Designing a nanobody against acylphosphatase

The target is an acylphosphatase from Fulvimarina, or possibly one domain of it.

Target sequence: MAQERIRVLVHGRVQGVGFRAWTRQAAEMRRLTGWCRNRSSGAVEVLAAGASEDLRRFLADLEEGPSLAAVDRVERIDIGEDGGEDFAVLENFEIRPTA

The site spans a helix (Arg20 to Met29), two loops (Gln15 to Gly18 and Pro66 to Leu68), and the strand residues Arg13 and Asn38. All structures and binding effects here are computed, not measured.

Starting nanobody: QVQLQESGGGLVQAGDSLRLSCTTSGSSLSNYVMGWFRQAPGEEREFGASIDGDDDMGYADSVKGRFTISRDNAKNTVYLQMNSLKAEDTAVYYCAALGDVPGRGPYGDVYWGQGTQVTVSS

Numbering is sequential along each chain. The binder's CDR2 loop meets the target's Gly16, Arg20 and Asn38, and CDR3 meets Trp22, Ser67 and Leu68. Framework residues Phe37 and Phe47 rest on target Leu68 and Arg13, respectively. Each variant edits the binder and is compared with the incumbent, the best design so far.

What happens to binding if we go with V33D+Y107V?

Result: Predicted binding gets weaker. In the incumbent, CDR1's Val33 packs against target Val17 and Leu68, and CDR3's Tyr107 against Trp22. The variant has no reliable pose; a charge beside greasy side chains and a lost ring are both plausible costs.

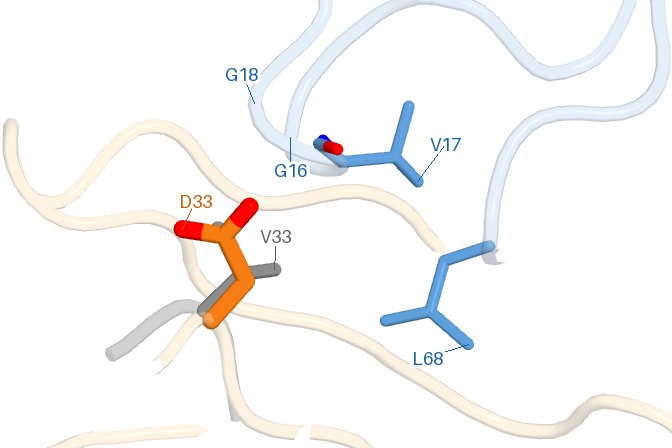
V33D beside target Val17 and Leu68, with the old side chain gray, the new one orange and target residues blue. Dashes in these pictures mark polar contacts in a single prediction; a bond that most other predictions lack is treated as absent in the text.

Is binding better after M57T+G105L, or not?

Result: Not better; the prediction is about unchanged, and the incumbent stays. Binder position 57 only grazes target Gln15 and Gly16 either way, and neither Gly105 nor Leu105 makes steady contact.

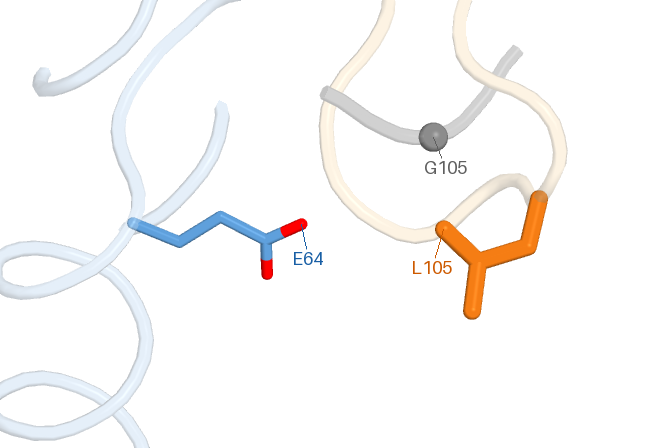
G105L and target Glu64, with the old binder overlaid on the new pose.

Would S50E+D54G+P102A+P106L be a gain or a loss?

Result: A predicted loss. The binder's Ser50 had hydrogen-bonded to the target's Gly16 backbone, while Asp54, Pro102 and Pro106 made little or no contact. No dependable pose emerges, so no single edit can be blamed.

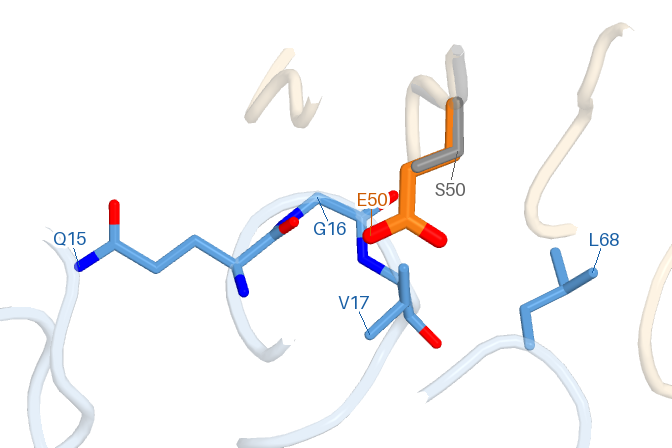
S50E near target Gly16 and Val17, overlaid on the incumbent's pose.

What happens with S50L+P102L?

Result: Modelled binding weakens, again without a trustworthy pose. Leucine cannot supply the serine's hydrogen bond to target Gly16. Binder Pro102 only brushed target Gln25, though its rigidity may help shape CDR3.

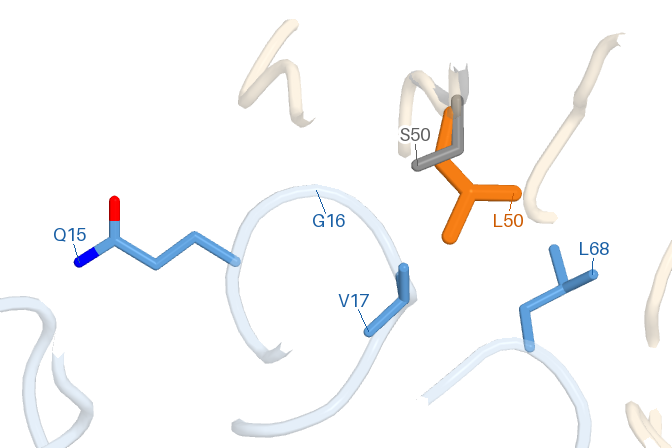
S50L near target Gly16 and Leu68, overlaid on the incumbent's pose.

Is binding better after G58A+D100S?

Result: Better, yes, by prediction, and this becomes the incumbent. Binder Gly58 hardly reached the target, whereas Ala58 packs against Arg13. Position 100 skims target Ala21 before and after. The added methyl may explain the gain, but removing a charge could also contribute.

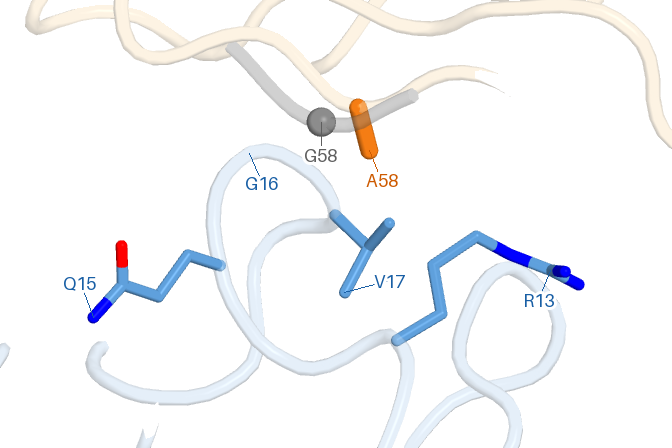
G58A with target Arg13, Gln15 and Gly16.

Would S50L+P102S be a gain or a loss?

Result: A large predicted loss. The binder again gives up the hydroxyl that bonds to target Gly16, along with the proline near Gln25. With no credible pose, their effects cannot be separated.

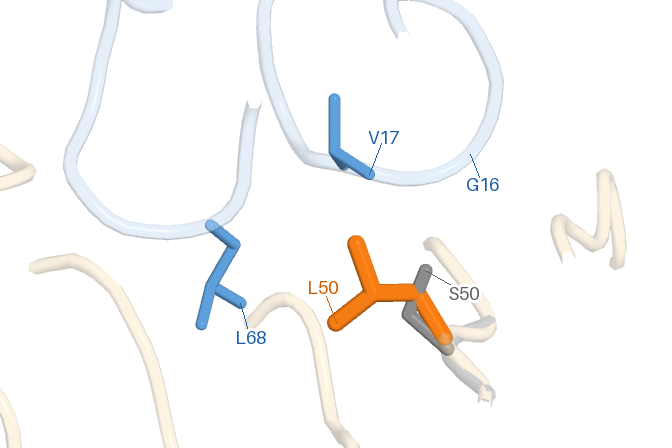
S50L near target Gly16 and Val17, overlaid on the incumbent's pose.

What happens if we go with M57T+L98I+P106I+G108E?

Result: Predicted binding improves, and all four edits carry forward. Binder Pro106, which in the incumbent packs and hydrogen-bonds with target Trp22, gives way to an isoleucine covering Trp22, Ala26 and Met29, a good match for that hydrophobic helix face.

Where Gly108 had no steady contact, Glu108 packs against target Trp22 and Pro66 and hydrogen-bonds to Ser67's backbone and side chain. Binder positions 57 and 98 keep their contacts, so 106 and 108 are the likelier contributors.

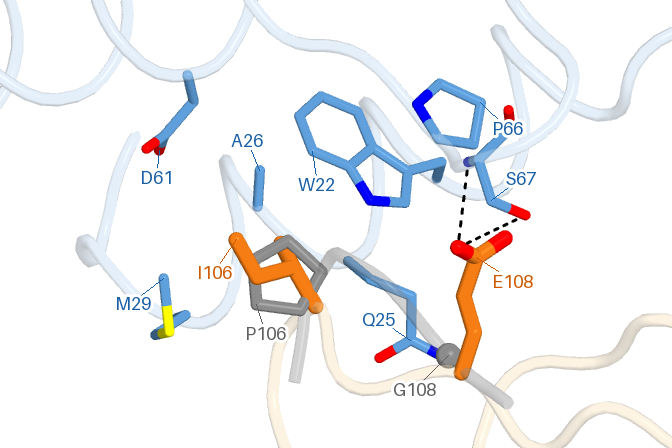
P106I+G108E with target Trp22, Ala26, Met29, Pro66 and Ser67.

Is binding better after S50K+D56E, or not?

Result: Not. It is predicted to be much worse. Binder Ser50 bonded to target Gly16, while Asp56 formed a salt bridge with Arg20 and a hydrogen bond with Asn38. Longer side chains may not fit, though the pose is too uncertain to tell.

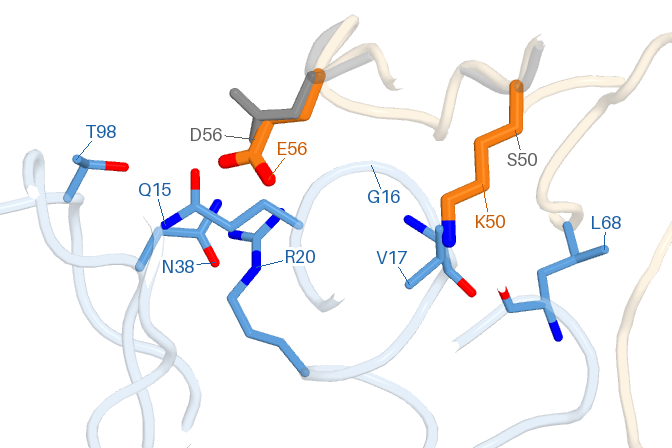
S50K+D56E near target Gly16, Arg20 and Asn38, overlaid on the incumbent's pose.

Would I51L+D56F+S100G+G105W be a gain or a loss?

Result: A heavy computed loss. Binder Phe56 packs against target Asn38 and Thr98 but forfeits the aspartate's salt bridge and hydrogen bond. Trp105 gains packing on target Ala26 and Met29, Leu51 remains peripheral, and Gly100 loses touch. Glu108 also drops a bond to target Ser67. The new packing apparently cannot repay the polar losses.

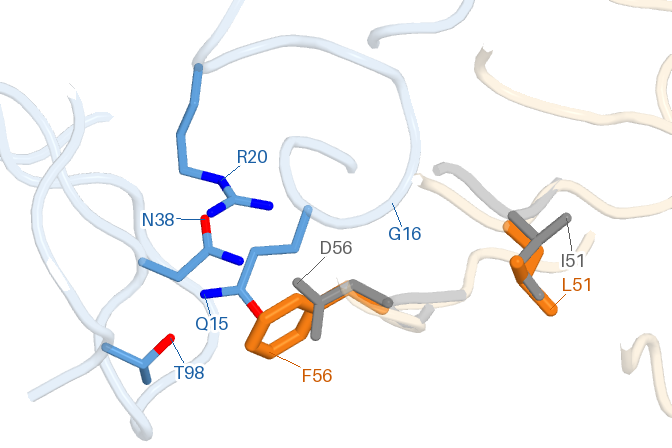
D56F+I51L with target Gly16, Arg20, Asn38 and Thr98.

What happens with S100R+G105V?

Result: Binding is expected to weaken. Both binder positions had only skirted the helix. Now Arg100 packs against target Trp22 and hydrogen-bonds to Gln25, and Val105 packs against Gln25 and Met29. These added contacts do not explain the decline.

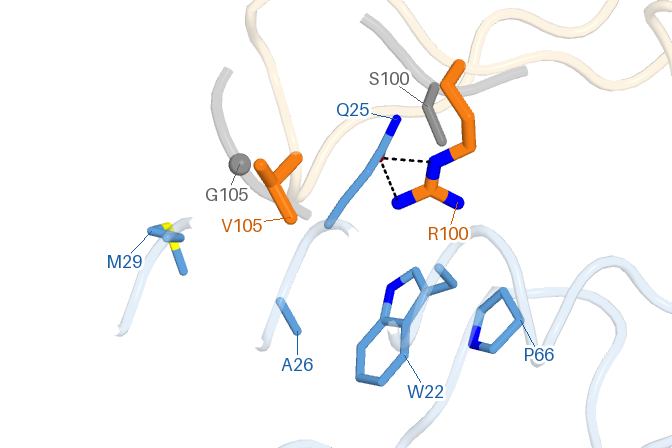
G105V+S100R with target Trp22, Gln25 and Met29.

Is binding better after A58P+G105R?

Result: No, the prediction is far worse, with no reliable pose. Binder Ala58 had packed against target Arg13, and Gly105 lay lightly by Gln25 and Met29. Proline may distort the backbone, or arginine may crowd the helix.

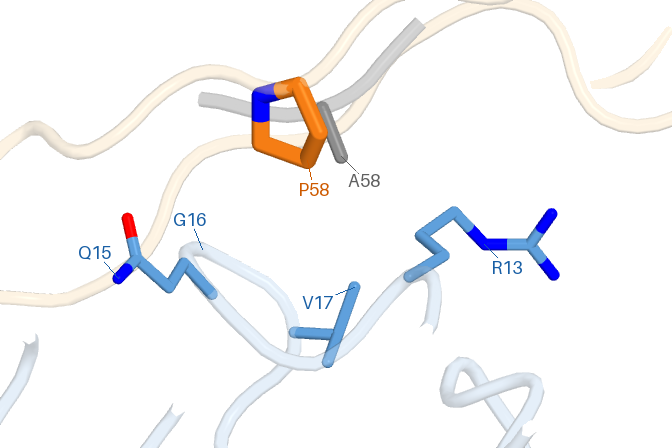
A58P with target Arg13 and Gln15.

Would D52L+T57Y be a gain or a loss?

Result: A large modelled loss. Binder Asp52 packed against target Gly16 and paired with Arg20; Leu52 merely brushes Gly16. The incumbent's salt bridge from Asp54 to Arg20 goes too, and Tyr57 adds no real contact. The arginine's loss of acidic partners is the likely cause.

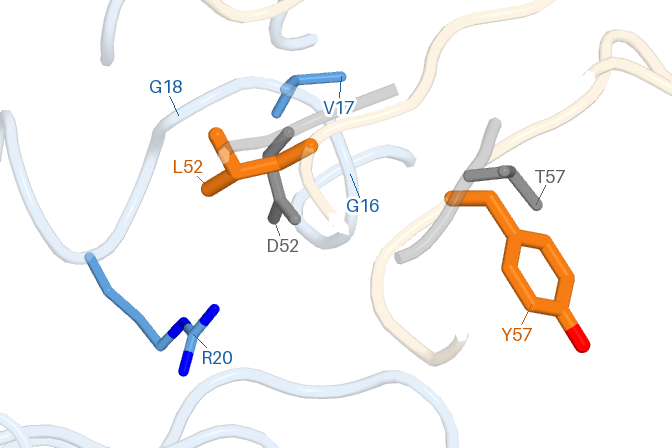
D52L+T57Y with target Gly16 and Arg20.

What happens if we go with I51F+D52T+I98F+S100A?

Result: Predicted binding gets much weaker. Binder Thr52 keeps the packing on target Gly16 but loses the salt bridge, again suggesting that the charge matters. Phe98 still meets target Leu68, positions 51 and 100 stay marginal, and Ala58 shifts from target Arg13 to Gly16.

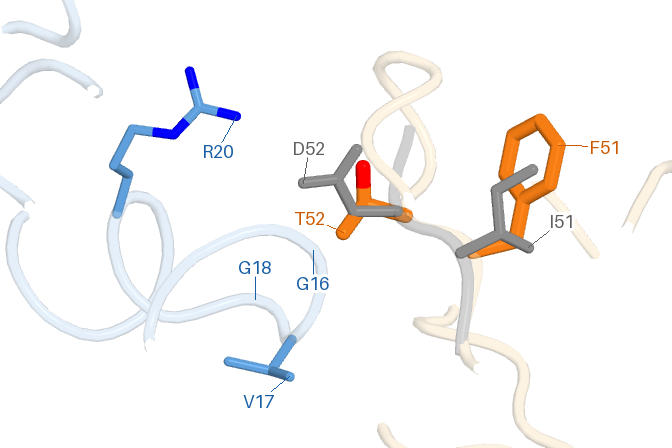
D52T+I51F with target Gly16 and Arg20.

Is binding better after S100F+V110E, or not?

Result: Better, as modelled, giving a new incumbent. Binder Ser100 scarcely touched target Gln25, whereas Phe100 packs against Ala21, Trp22 and Gln25. Glu110 gains only a glancing contact with target Ser67, so the ring lying on the helix probably matters more.

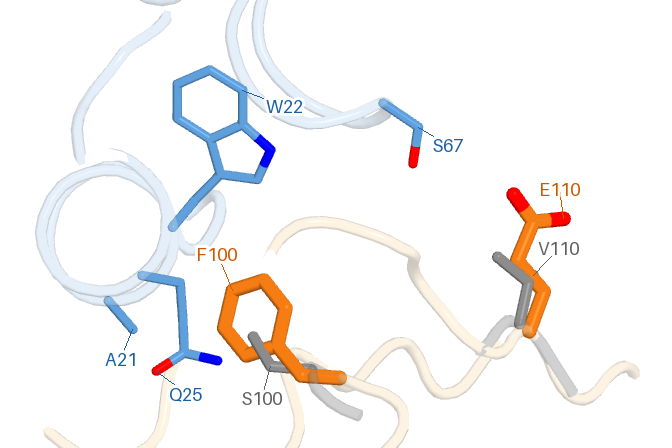
S100F+V110E with target Ala21, Trp22, Gln25 and Ser67.

Would A58N+I106S+E108Y+E110I be a gain or a loss?

Result: A steep predicted loss. Binder Ser106 abandons the isoleucine's helix contacts, Tyr108 packs on target Pro66 and Ser67 without the glutamate's hydrogen bonds, and Gly105 loses the incumbent's backbone bond to Gln25. Ile110 stays marginal. New contacts, from Asn58 to the target's Gln15 backbone and from Tyr107 to Trp22, seem too little compensation.

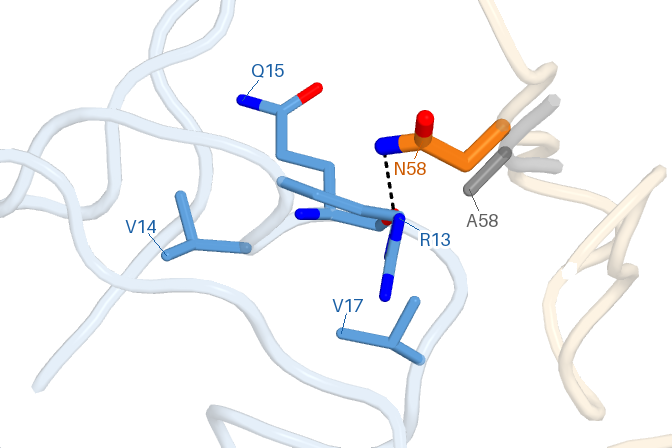
A58N with target Arg13 and Gln15.

What happens with I51A+F100Y?

Result: Computed binding weakens. Binder Tyr100 keeps target Trp22 and Gln25 but trades Ala21 for Gly18 and Pro66, while Gly105 and Ile106 lose their hold on Gln25. The hydroxyl may reposition the ring, though Ala51, still just grazing target Gly16, could affect CDR2's shape.

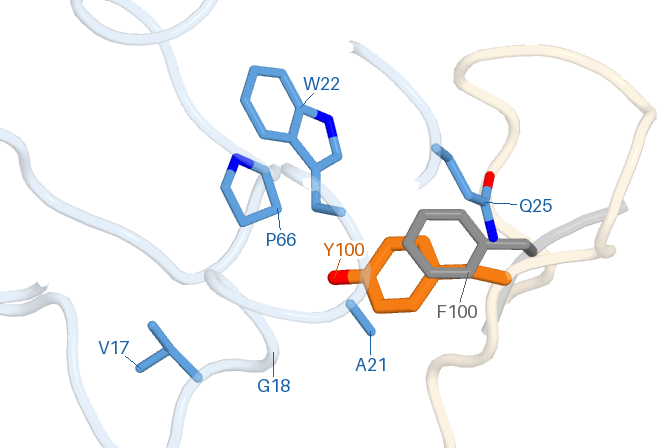
F100Y with target Gly18, Ala21, Trp22, Gln25 and Pro66.

Is binding better after D52L+G105K?

Result: No, it is predicted to be far worse. Leucine cannot replace binder Asp52's salt bridge with target Arg20, and lysine may disturb the backbone through which Gly105 bonded to Gln25. No dependable pose is available to check either idea.

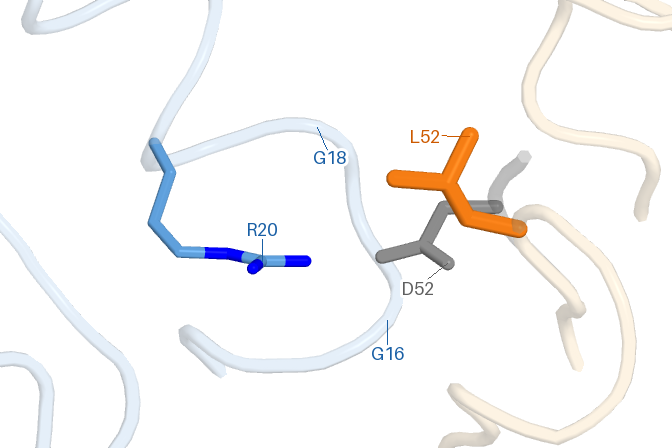
D52L with target Gly16 and Arg20.

Would I106S+E108G be a gain or a loss?

Result: A large predicted loss. Binder Ser106 leaves the helix and only brushes target Glu64, Pro66 and Ser67, while Gly108 makes no steady contact. Phe100 and Gly105 also lose target Gln25, suggesting that the replaced pair helps seat the whole loop.

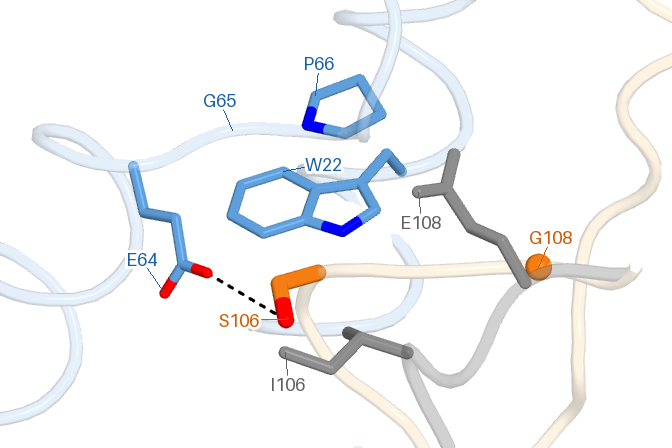
I106S+E108G near target Trp22, Glu64 and Pro66, with the old binder overlaid on the new pose.

The best design overall carries M57T+G58A+L98I+S100F+P106I+G108E+V110E, with serine itself having replaced the original Asp100. It has a confidently modelled interface and is predicted to bind far better than the start.

Final nanobody: QVQLQESGGGLVQAGDSLRLSCTTSGSSLSNYVMGWFRQAPGEEREFGASIDGDDDTAYADSVKGRFTISRDNAKNTVYLQMNSLKAEDTAVYYCAAIGFVPGRGIYEDEYWGQGTQVTVSS

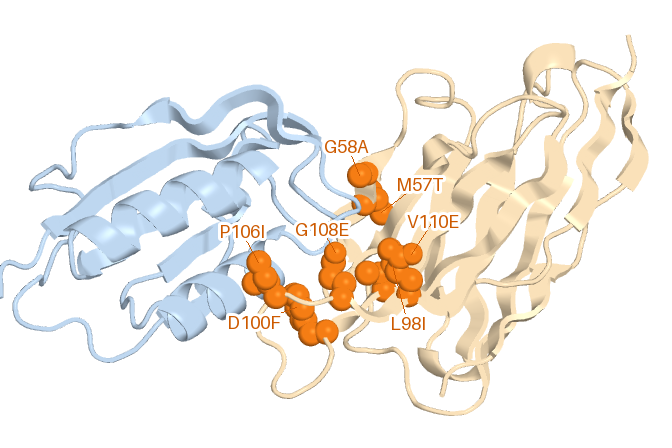
The final complex, with the target pale blue, the binder pale orange and changed side chains as orange spheres.

What does this target want? The predictions favor a polar CDR2: aspartates at binder positions 52, 54 and 56 around target Arg20, a small hydrogen-bonding serine at 50 for the Gly16 backbone, and alanine at 58 against Arg13. In CDR3 they favor hydrophobic Phe100 and Ile106 on the Trp22 helix, Gly105 beside Gln25, and Glu108 bonding to Ser67. Binder Val33, Phe37 and Ile98 provide nonpolar cover for target Leu68, and Phe47 adds packing on Arg13.

They disfavor removing the acids, enlarging position 50, or shrinking 106 and 108, and no variant with a larger residue at 105 comes out ahead. Because the edits always came in groups, each single-position preference remains an inference.